The target is a lipocalin-like protein from Flavobacterium, and the binder is a nanobody; residues in each are numbered sequentially along the chain shown.

Target sequence: MKKTILVITATTALFFASCADKTNKTEGEATSVESTQAEPEKAAEPEEATIVGTWKLSDIDLGMEAPKGKEQALEDMKKKMIAETVYTFNADGTMTFKNPMVPETPATYTQEDSKIIITDNKTKKAETISVEELTAEKLVLSSEQGGRKAVMTFSK

Starting nanobody sequence: QVQLVESGGGLVQAGGSLRLSCTASGYIFGIFIAAWYRQAPGKERELVAAISMDGSKIYADSVKGRFTISRDNTKNTVSLQMDSLKPEDTAVYYCNAIGAPDGQIFPFSFWGQGTQVTVSS

This is the structural model for those sequences.
Amino acid sequence: MKKTILVITATTALFFASCADKTNKTEGEATSVESTQAEPEKAAEPEEATIVGTWKLSDIDLGMEAPKGKEQALEDMKKKMIAETVYTFNADGTMTFKNPMVPETPATYTQEDSKIIITDNKTKKAETISVEELTAEKLVLSSEQGGRKAVMTFSK
Amino acid sequence: QVQLVESGGGLVQAGGSLRLSCTASGYIFGIFIAAWYRQAPGKERELVAAISMDGSKIYADSVKGRFTISRDNTKNTVSLQMDSLKPEDTAVYYCNAIGAPDGQIFPFSFWGQGTQVTVSS
């Protein structure tokens, strides 16, 4: 019998997450945050951006097409992701995440440059995630597997 | 690392049956959508069947009534029961899942390596 498994993408690093970090919104010496200092004459001075807080998903790009005939199912899942996905990053390096696929899950995280490493407390499995954008009200995260990039956009 | 594990392919005579299975090895896998595709020699890969999180299913017209896709979340398994097989069903069959492994934040699309199904006359 020839049954062979294979992960279609370059799957060695599907997931990574690591410990929490402490981030301040005002004192911008964030461990890995991109802080933006606004200079437009009319803009309120932006606060120092921090990942600490509770973030709700506002948009998701999975970087993929649905199987033919399941386009609506994928769109319905994206809507469910937006409705139910909440990530909370605490200053002490702990966090929780939940989405339609998993109940609220305690984890830890660390920040390094423009990456976050999140480690699930029960499974000990880590996921490395890129921070594409961080402002006081917006967080954009991405992850790439097999040359395909998924992007999640969060708001407070 | 998530690996999709396929099994159940092989050689069978026309009119026979095979059951393909696909399991996300090493993880509990939150599946939004799972699908089976096939690719016959000289042809483009085509969707055979898909099942979404709510249990709804679709099938290619050429397999309706003969094939049944199912999922078992307790075993993290997606299966394709293939009955009344015909020589034109001969192809490499690929498992595809859109979902996230346990403890992961991002969903992705994952593919199996493919398993050969050969239906002899």

Everything said here about structure and binding is a model's prediction; none of it has been measured in the laboratory.

The first mutant carries F32I, a swap in CDR1 of the nanobody. Its predicted affinity is about the same as that of the starting design, which therefore remains the working design. Phe32 lies against two target methionines, Met77 on a helix and Met101 in a loop, and Ile32 touches the same pair. Both side chains are greasy, which may be why the model sees little to separate them here.

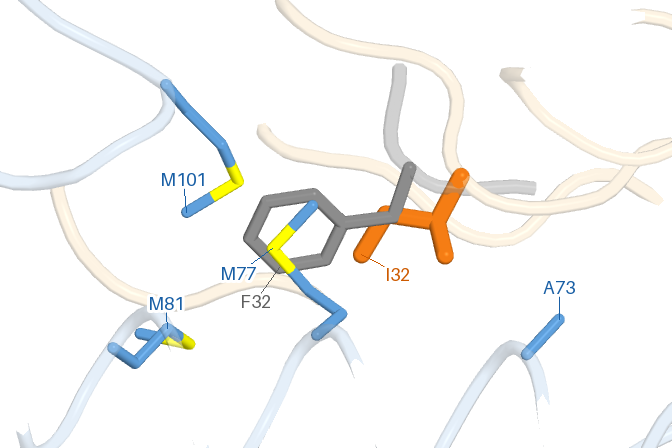
F32I beside target residues Ala73, Met77, Met81 and Met101, with the old side chain in gray, the new one in orange and the target's residues in blue. Dashes in these pictures mark polar contacts in a single prediction; the text counts only contacts that most of the models share.

The next swap is D54N, in CDR2. This mutant is less likely to bind, by the model, and is not kept. Neither Asp54 nor Asn54 makes a steady contact with the target, so the local contacts do not explain the result. The predicted pose does shift: the binder's Tyr27 leaves the target's Lys125, while Phe29 reaches Val102 and Pro107 reaches Ile60. One possibility is that Asp54's negative charge helps at a distance, since this face of the target is rich in lysine.

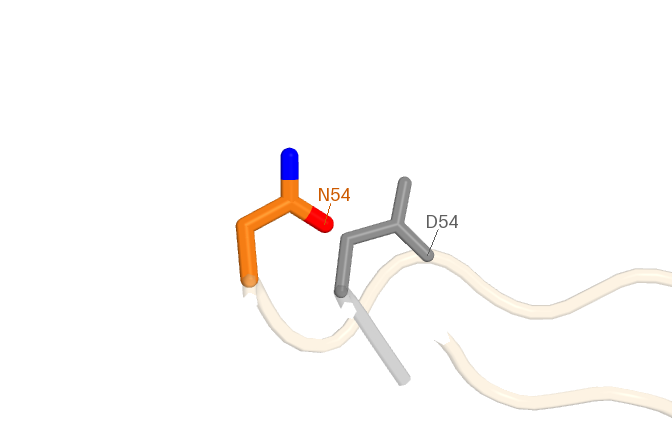
D54N in CDR2, where no target residue is close enough to be drawn.

S52W, also in CDR2, replaces a small polar side chain with a large aromatic one. The swap is predicted to destabilize the complex, and the working design stands. Ser52 hydrogen-bonds to the target's Lys70, a loop residue. Trp52 still touches Lys70 and adds contact with Pro67 and Ala73, but the hydrogen bond is gone. The extra surface apparently does not repay the lost polar interaction.

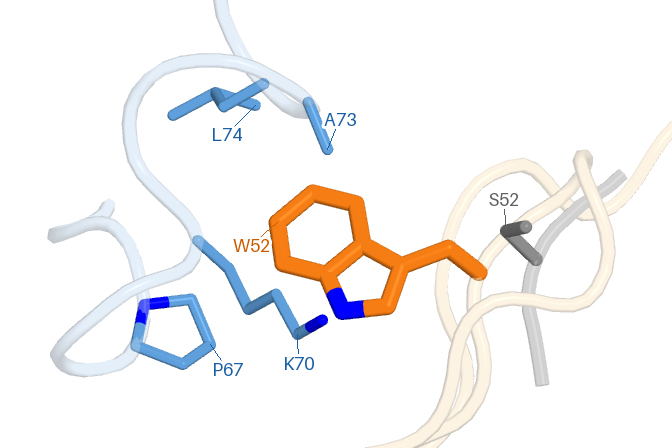
S52W beside target residues Pro67, Lys70, Ala73 and Leu74.

F106M moves to CDR3. Its predicted affinity is lower, so Phe106 stays. In the working design, Phe106 sits among the target's strands, touching Ile129, Leu141, Ser142, Ser143, Ala150, Val151 and Met152. Met106 keeps most of these neighbors but loses Leu141 and Val151, and a new contact between the binder's Pro107 and the target's Ile60 does not make up the difference. Methionine is greasy too, but it lacks the broad, flat ring, which probably covers this patch better.

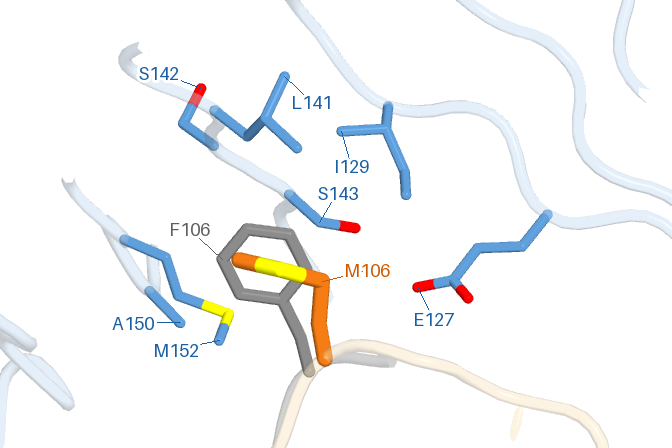
F106M beside target residues Glu127, Ile129, Leu141, Ser142, Ser143, Ala150 and Met152.

M53Y tests an aromatic ring in CDR2. The mutant is less likely to bind, by the model, and Met53 is retained. Met53 only grazes the target's Pro100 and Met101, yet Tyr53 has no steady contact at all. Elsewhere, Tyr27 loses Lys125 and Pro107 gains Ile60. The larger, more polar side chain seems not to settle against this greasy pair.

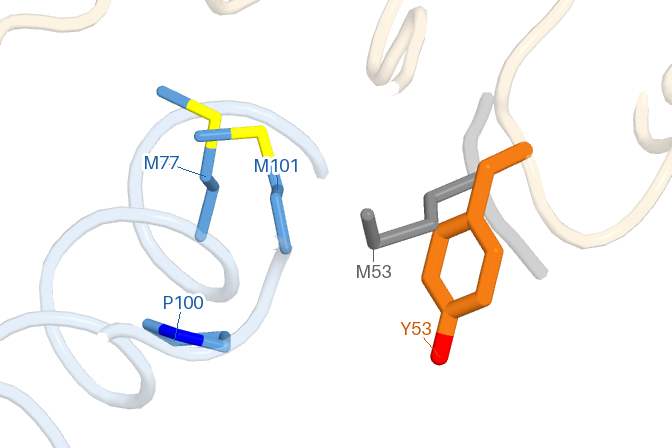
M53Y beside target residues Met77, Pro100 and Met101.

The next mutant combines three CDR3 swaps, A100V/I105V/S109E. Together they are predicted to stabilize the complex, and this triple mutant becomes the working design. Val100 grazes Asn99 where Ala100 touched Met101. Val105 keeps the backbone hydrogen bonds to the target's Tyr87 and Glu127 and the contacts with Tyr87, Phe97 and Ile118, but gives up Ile129. Glu109 still touches Met64 and adds a salt bridge with Lys70. The pose shifts as well, with Phe29, Ile33 and Tyr37 gaining contacts and Tyr27 losing Lys125. The new charge pairing is a plausible source of the gain, though this mutant alone cannot divide the credit.

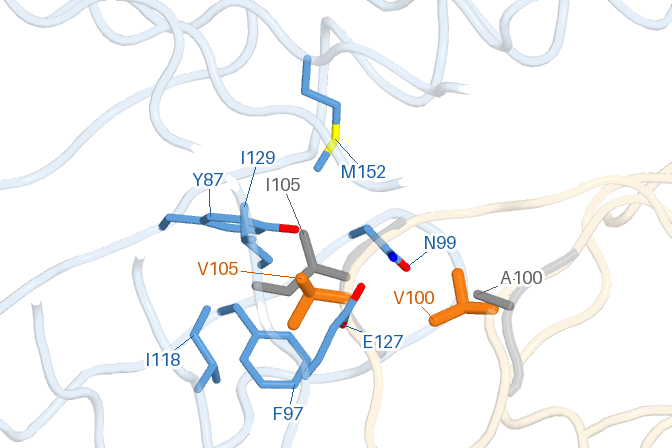
I105V and A100V beside target residues Tyr87, Phe97, Asn99, Ile118, Glu127, Ile129 and Met152.

V105A trims the same CDR3 position further. The model gives this mutant a higher predicted affinity, and it becomes the working design. Ala105 keeps both backbone hydrogen bonds, to Tyr87 and Glu127, and still touches Tyr87 and Phe97, though it loses Ile118. Nearby, Val100 gains the target's Val102 and Phe106 loses Val151. The contact list does not account for an improvement; perhaps a smaller side chain simply fits more comfortably here.

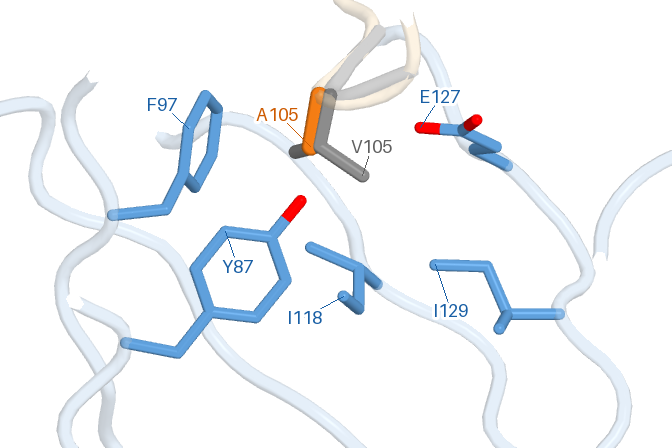
V105A beside target residues Tyr87, Phe97, Ile118, Glu127 and Ile129.

S52D/V100Y/G103W changes one residue in CDR2 and two in CDR3. The combination is far less likely to bind, by the model, and is dropped. On paper the new contacts look attractive: Asp52 forms a salt bridge with Lys70, Tyr100 touches Asn99 and Met101, and Trp103 spreads over Phe97, Ile118, Asp120, Lys125 and Ala126, where Gly103 made only glancing contact. Against that, Phe29 loses the target's Pro103, Tyr37 loses Lys70 and Leu47 loses Gly69. These small losses do not explain so large a drop, and the mutant cannot say which swap is at fault.

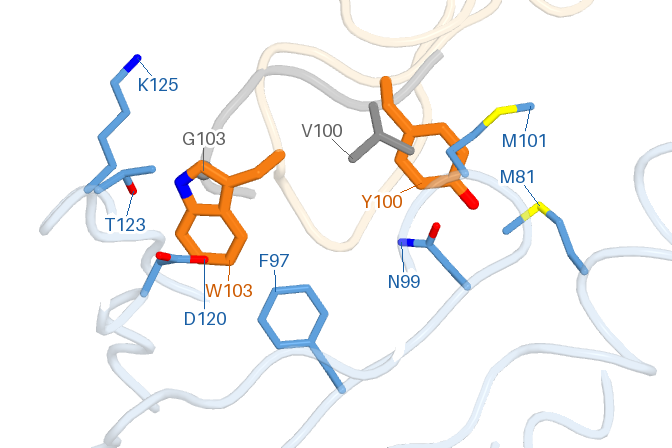
G103W and V100Y beside target residues Met81, Phe97, Asn99, Met101, Asp120, Thr123 and Lys125.

S52L puts a greasy side chain at the CDR2 position alone. It is predicted to destabilize the complex, and Ser52 remains. In the current pose Ser52 only grazes the target's Ala73, whereas Leu52 makes firm contact with it. More contact thus comes with a poorer prediction, and the contacts do not say why; a small polar residue may simply suit this spot better.

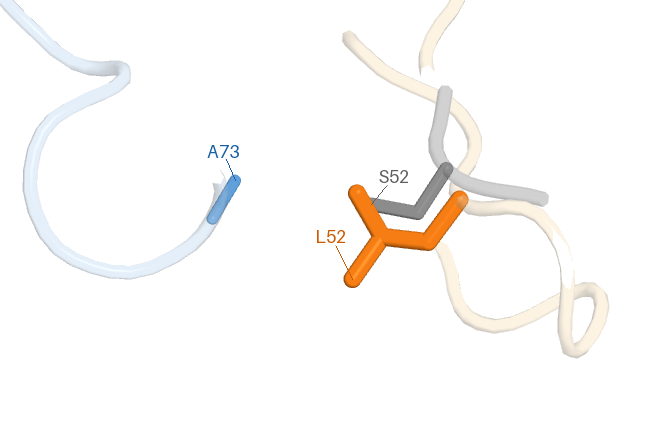
S52L beside the target's Ala73.

I33L/F106L/F108L exchanges three greasy residues for leucine, one in CDR1 and two in CDR3. Predicted affinity falls sharply, and the working design is unchanged. Leu33 keeps Ala73 and gains Lys70 but loses Leu74 and Met77. Leu106 holds only Ser143 and Met152, giving up Ile129, Leu141, Ser142 and Ala150. Leu108 keeps Gln145 and loses Ser143, Glu144 and Ala150. Losing two aromatic rings probably uncovers much of the strand surface, although the three effects cannot be separated.

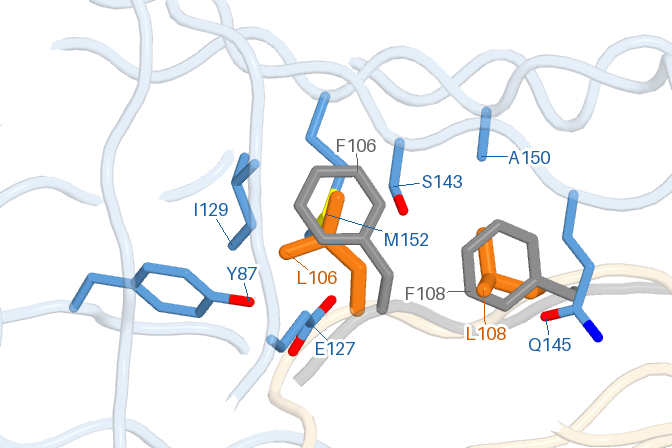
F106L and F108L beside target residues Tyr87, Glu127, Ile129, Ser143, Gln145, Ala150 and Met152.

N96K/G103L/F110Y alters three more CDR3 positions. The mutant is less likely to bind, by the model, and is set aside. Asn96 hydrogen-bonds to the target's Lys70; Lys96 instead bonds to the backbone of Glu65. Leu103 gains broad contact with Phe97, Asp120, Lys125, Ala126 and Glu127, and Tyr110 firms up a light touch on Gln145. Bringing a positive charge in near Lys70 is one likely drawback, but any of the three swaps could be responsible.

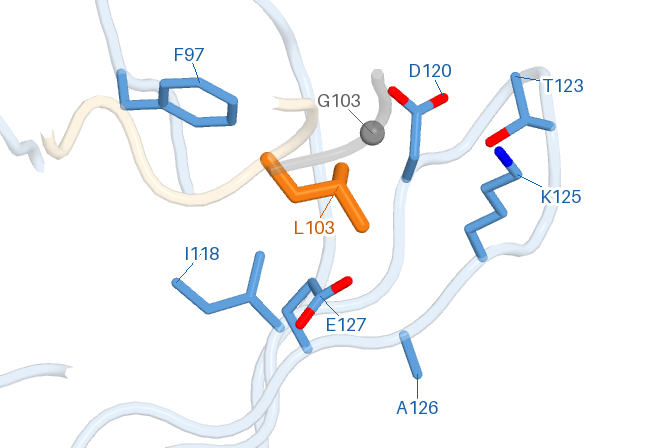
G103L beside target residues Phe97, Ile118, Asp120, Thr123, Lys125, Ala126 and Glu127.

E109S returns one CDR3 position to its starting residue. Predicted affinity is lower, so Glu109 stays. In the working design Glu109 touches Met64 and forms a salt bridge with the target's Arg148, a strand residue. Ser109 keeps Met64 but has no charge to offer the arginine. Around it, Ile33, Ala35 and Leu47 gain Pro67, while Phe32 loses Met81 and Pro100 and Ile33 loses Met77. The missing salt bridge is the likeliest reason.

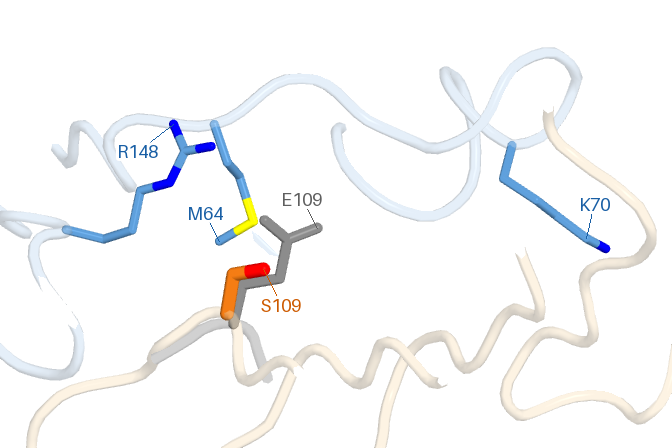
E109S beside target residues Met64, Lys70 and Arg148.

A35Y/F106G/E109Y combines a CDR1 swap with two in CDR3. The triple mutant is predicted to destabilize the complex severely, and nothing is carried forward. Before the change, Ala35 grazes Lys70, Phe106 covers its strand patch and Glu109 pairs with Arg148. Afterwards the model cannot place the binder reliably, so the new contacts cannot be read. Glycine removes the whole aromatic side chain and tyrosine removes the charge, and either loss could contribute.

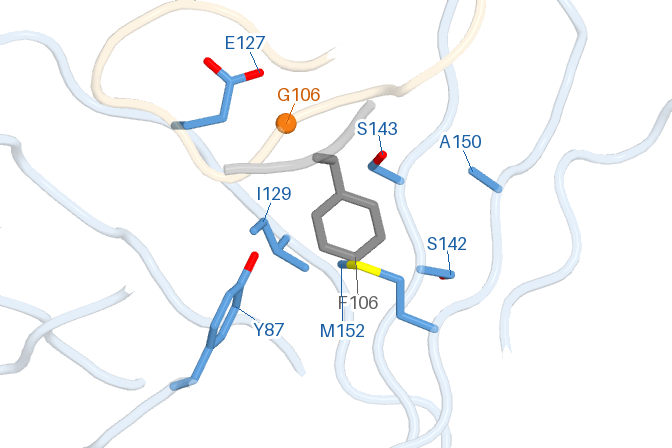
F106G beside target residues Tyr87, Glu127, Ile129, Ser142, Ser143, Ala150 and Met152.

V100Y now appears by itself in CDR3. This mutant is more likely to bind, by the model, and becomes the working design. Val100 touches only the target's Val102; Tyr100 instead reaches Met81, Asn99 and Met101. Phe32 also gains Lys80 and Ile58 gains Lys70, while Phe29 loses Pro103. A larger aromatic side chain, with a polar group as well, plausibly suits this mix of methionines and asparagine. The result also suggests that the trouble in S52D/V100Y/G103W came from one of the other two swaps or from the combination.

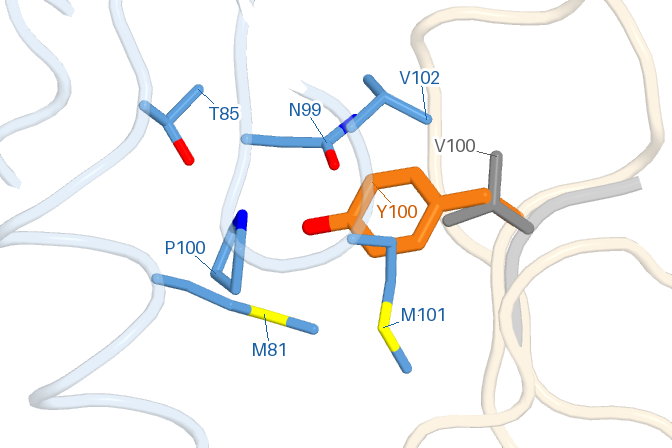
V100Y beside target residues Met81, Thr85, Asn99, Pro100, Met101 and Val102.

E109S is tried again, now with Tyr100 in place. This time the predicted affinity is far lower, and Glu109 is kept. Ser109 again holds Met64 and loses the salt bridge with Arg148. Ile33, Ala35 and Leu47 again gain Pro67, but Phe32 gives up Lys80, Pro100 and Met101. The lost charge pairing remains the simplest explanation, with the loosened CDR1 contacts perhaps adding to it.

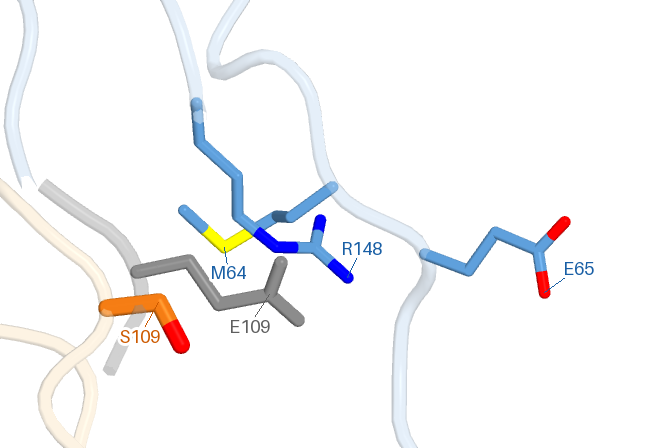
E109S beside target residues Met64, Glu65 and Arg148.

S52L/F106M/E109S joins three swaps already seen separately. The mutant is far less likely to bind, by the model, and the working design holds. Leu52 again firms up contact with Ala73. Met106 keeps its backbone hydrogen bond to Glu127 and most of its neighbors but loses Ala150. Ser109 merely grazes Arg148 and no longer touches Met64. The pose shifts: Phe32 loses Lys80, Ile33 loses Ala73 and Leu74, and the binder's Lys64 comes close to the target's Lys70, two like charges. E109S alone brings a similarly large predicted loss, so it may account for much of this one.

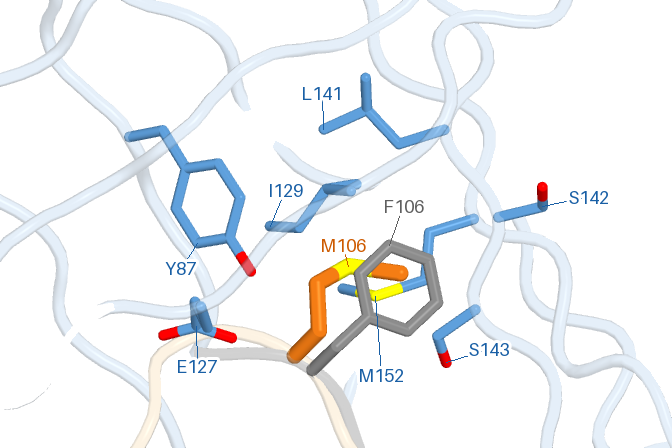
F106M beside target residues Tyr87, Glu127, Ile129, Leu141, Ser142, Ser143 and Met152.

F32I returns in the new setting. Here it is predicted to destabilize the complex strongly, and Phe32 is kept. Phe32 now touches Met77, Lys80, Met81, Pro100 and Met101, and Ile32 reaches only Met77 and Met101. In the starting design the two residues shared the same contacts and were predicted to be nearly equal; now the larger aromatic ring has more to lose.

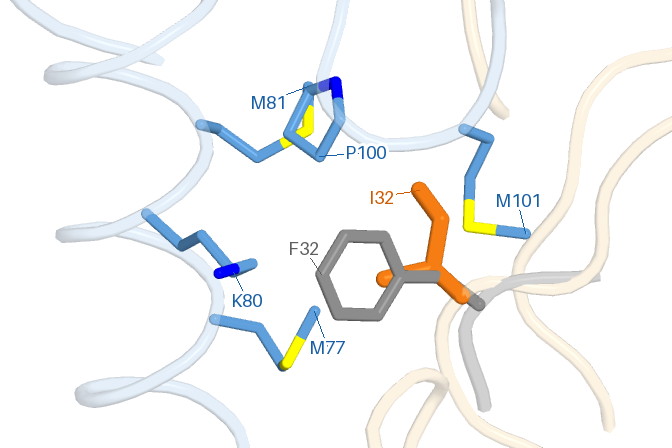
F32I beside target residues Met77, Lys80, Met81, Pro100 and Met101.

The overall best is therefore the mutant made by V100Y. It differs from the starting design by A100Y/I105A/S109E, and its predicted affinity is far higher.

Final nanobody sequence: QVQLVESGGGLVQAGGSLRLSCTASGYIFGIFIAAWYRQAPGKERELVAAISMDGSKIYADSVKGRFTISRDNTKNTVSLQMDSLKPEDTAVYYCNAIGYPDGQAFPFEFWGQGTQVTVSS

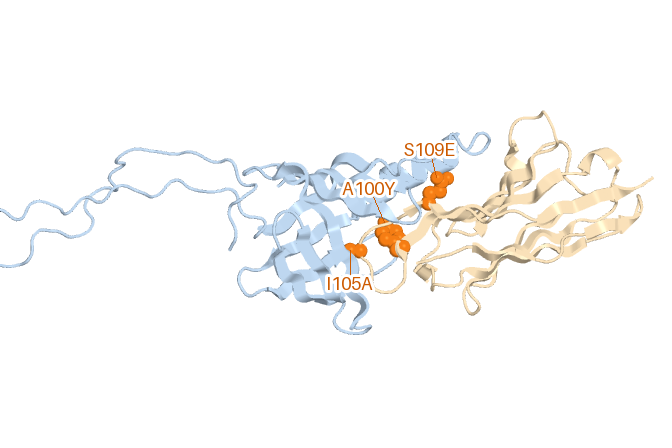
The whole final complex, with the target in pale blue, the binder in pale orange and the side chains that differ from the start as orange spheres.

What the predictions favor for this target is a CDR3 that lays greasy and aromatic side chains on the strands while placing charge precisely at the edge. Position 106 wants phenylalanine: methionine alone is predicted to be worse, and leucine and glycine appear only in losing combinations. Phe108 looks useful for the same surface, though it was never tested alone. Position 105 favors a small residue, with alanine ahead of valine, while its backbone bonds to Tyr87 and Glu127. Position 109 wants a negative charge for Arg148, since serine loses both times it is tried alone.

Around the target's helix and the loop holding Asn99 and Met101, aromatic residues do well at positions 100 and 32, the latter clearly so only once Tyr100 is present. Aromatic bulk is not welcome everywhere, however: Met53 is preferred to tyrosine, and Ser52 to tryptophan or leucine. Asp54 is preferred to asparagine for reasons the contacts leave open.

The predictions advise against giving up the charge at 109, shrinking Phe106, or filling position 52 with a greasy side chain. They also urge caution about adding positive charge near Lys70 or bulk at Gly103, but those swaps were tried only in company, so their individual effects remain unknown. Added contact alone is a poor guide: several mutants touch more of the target and are still predicted to bind less well.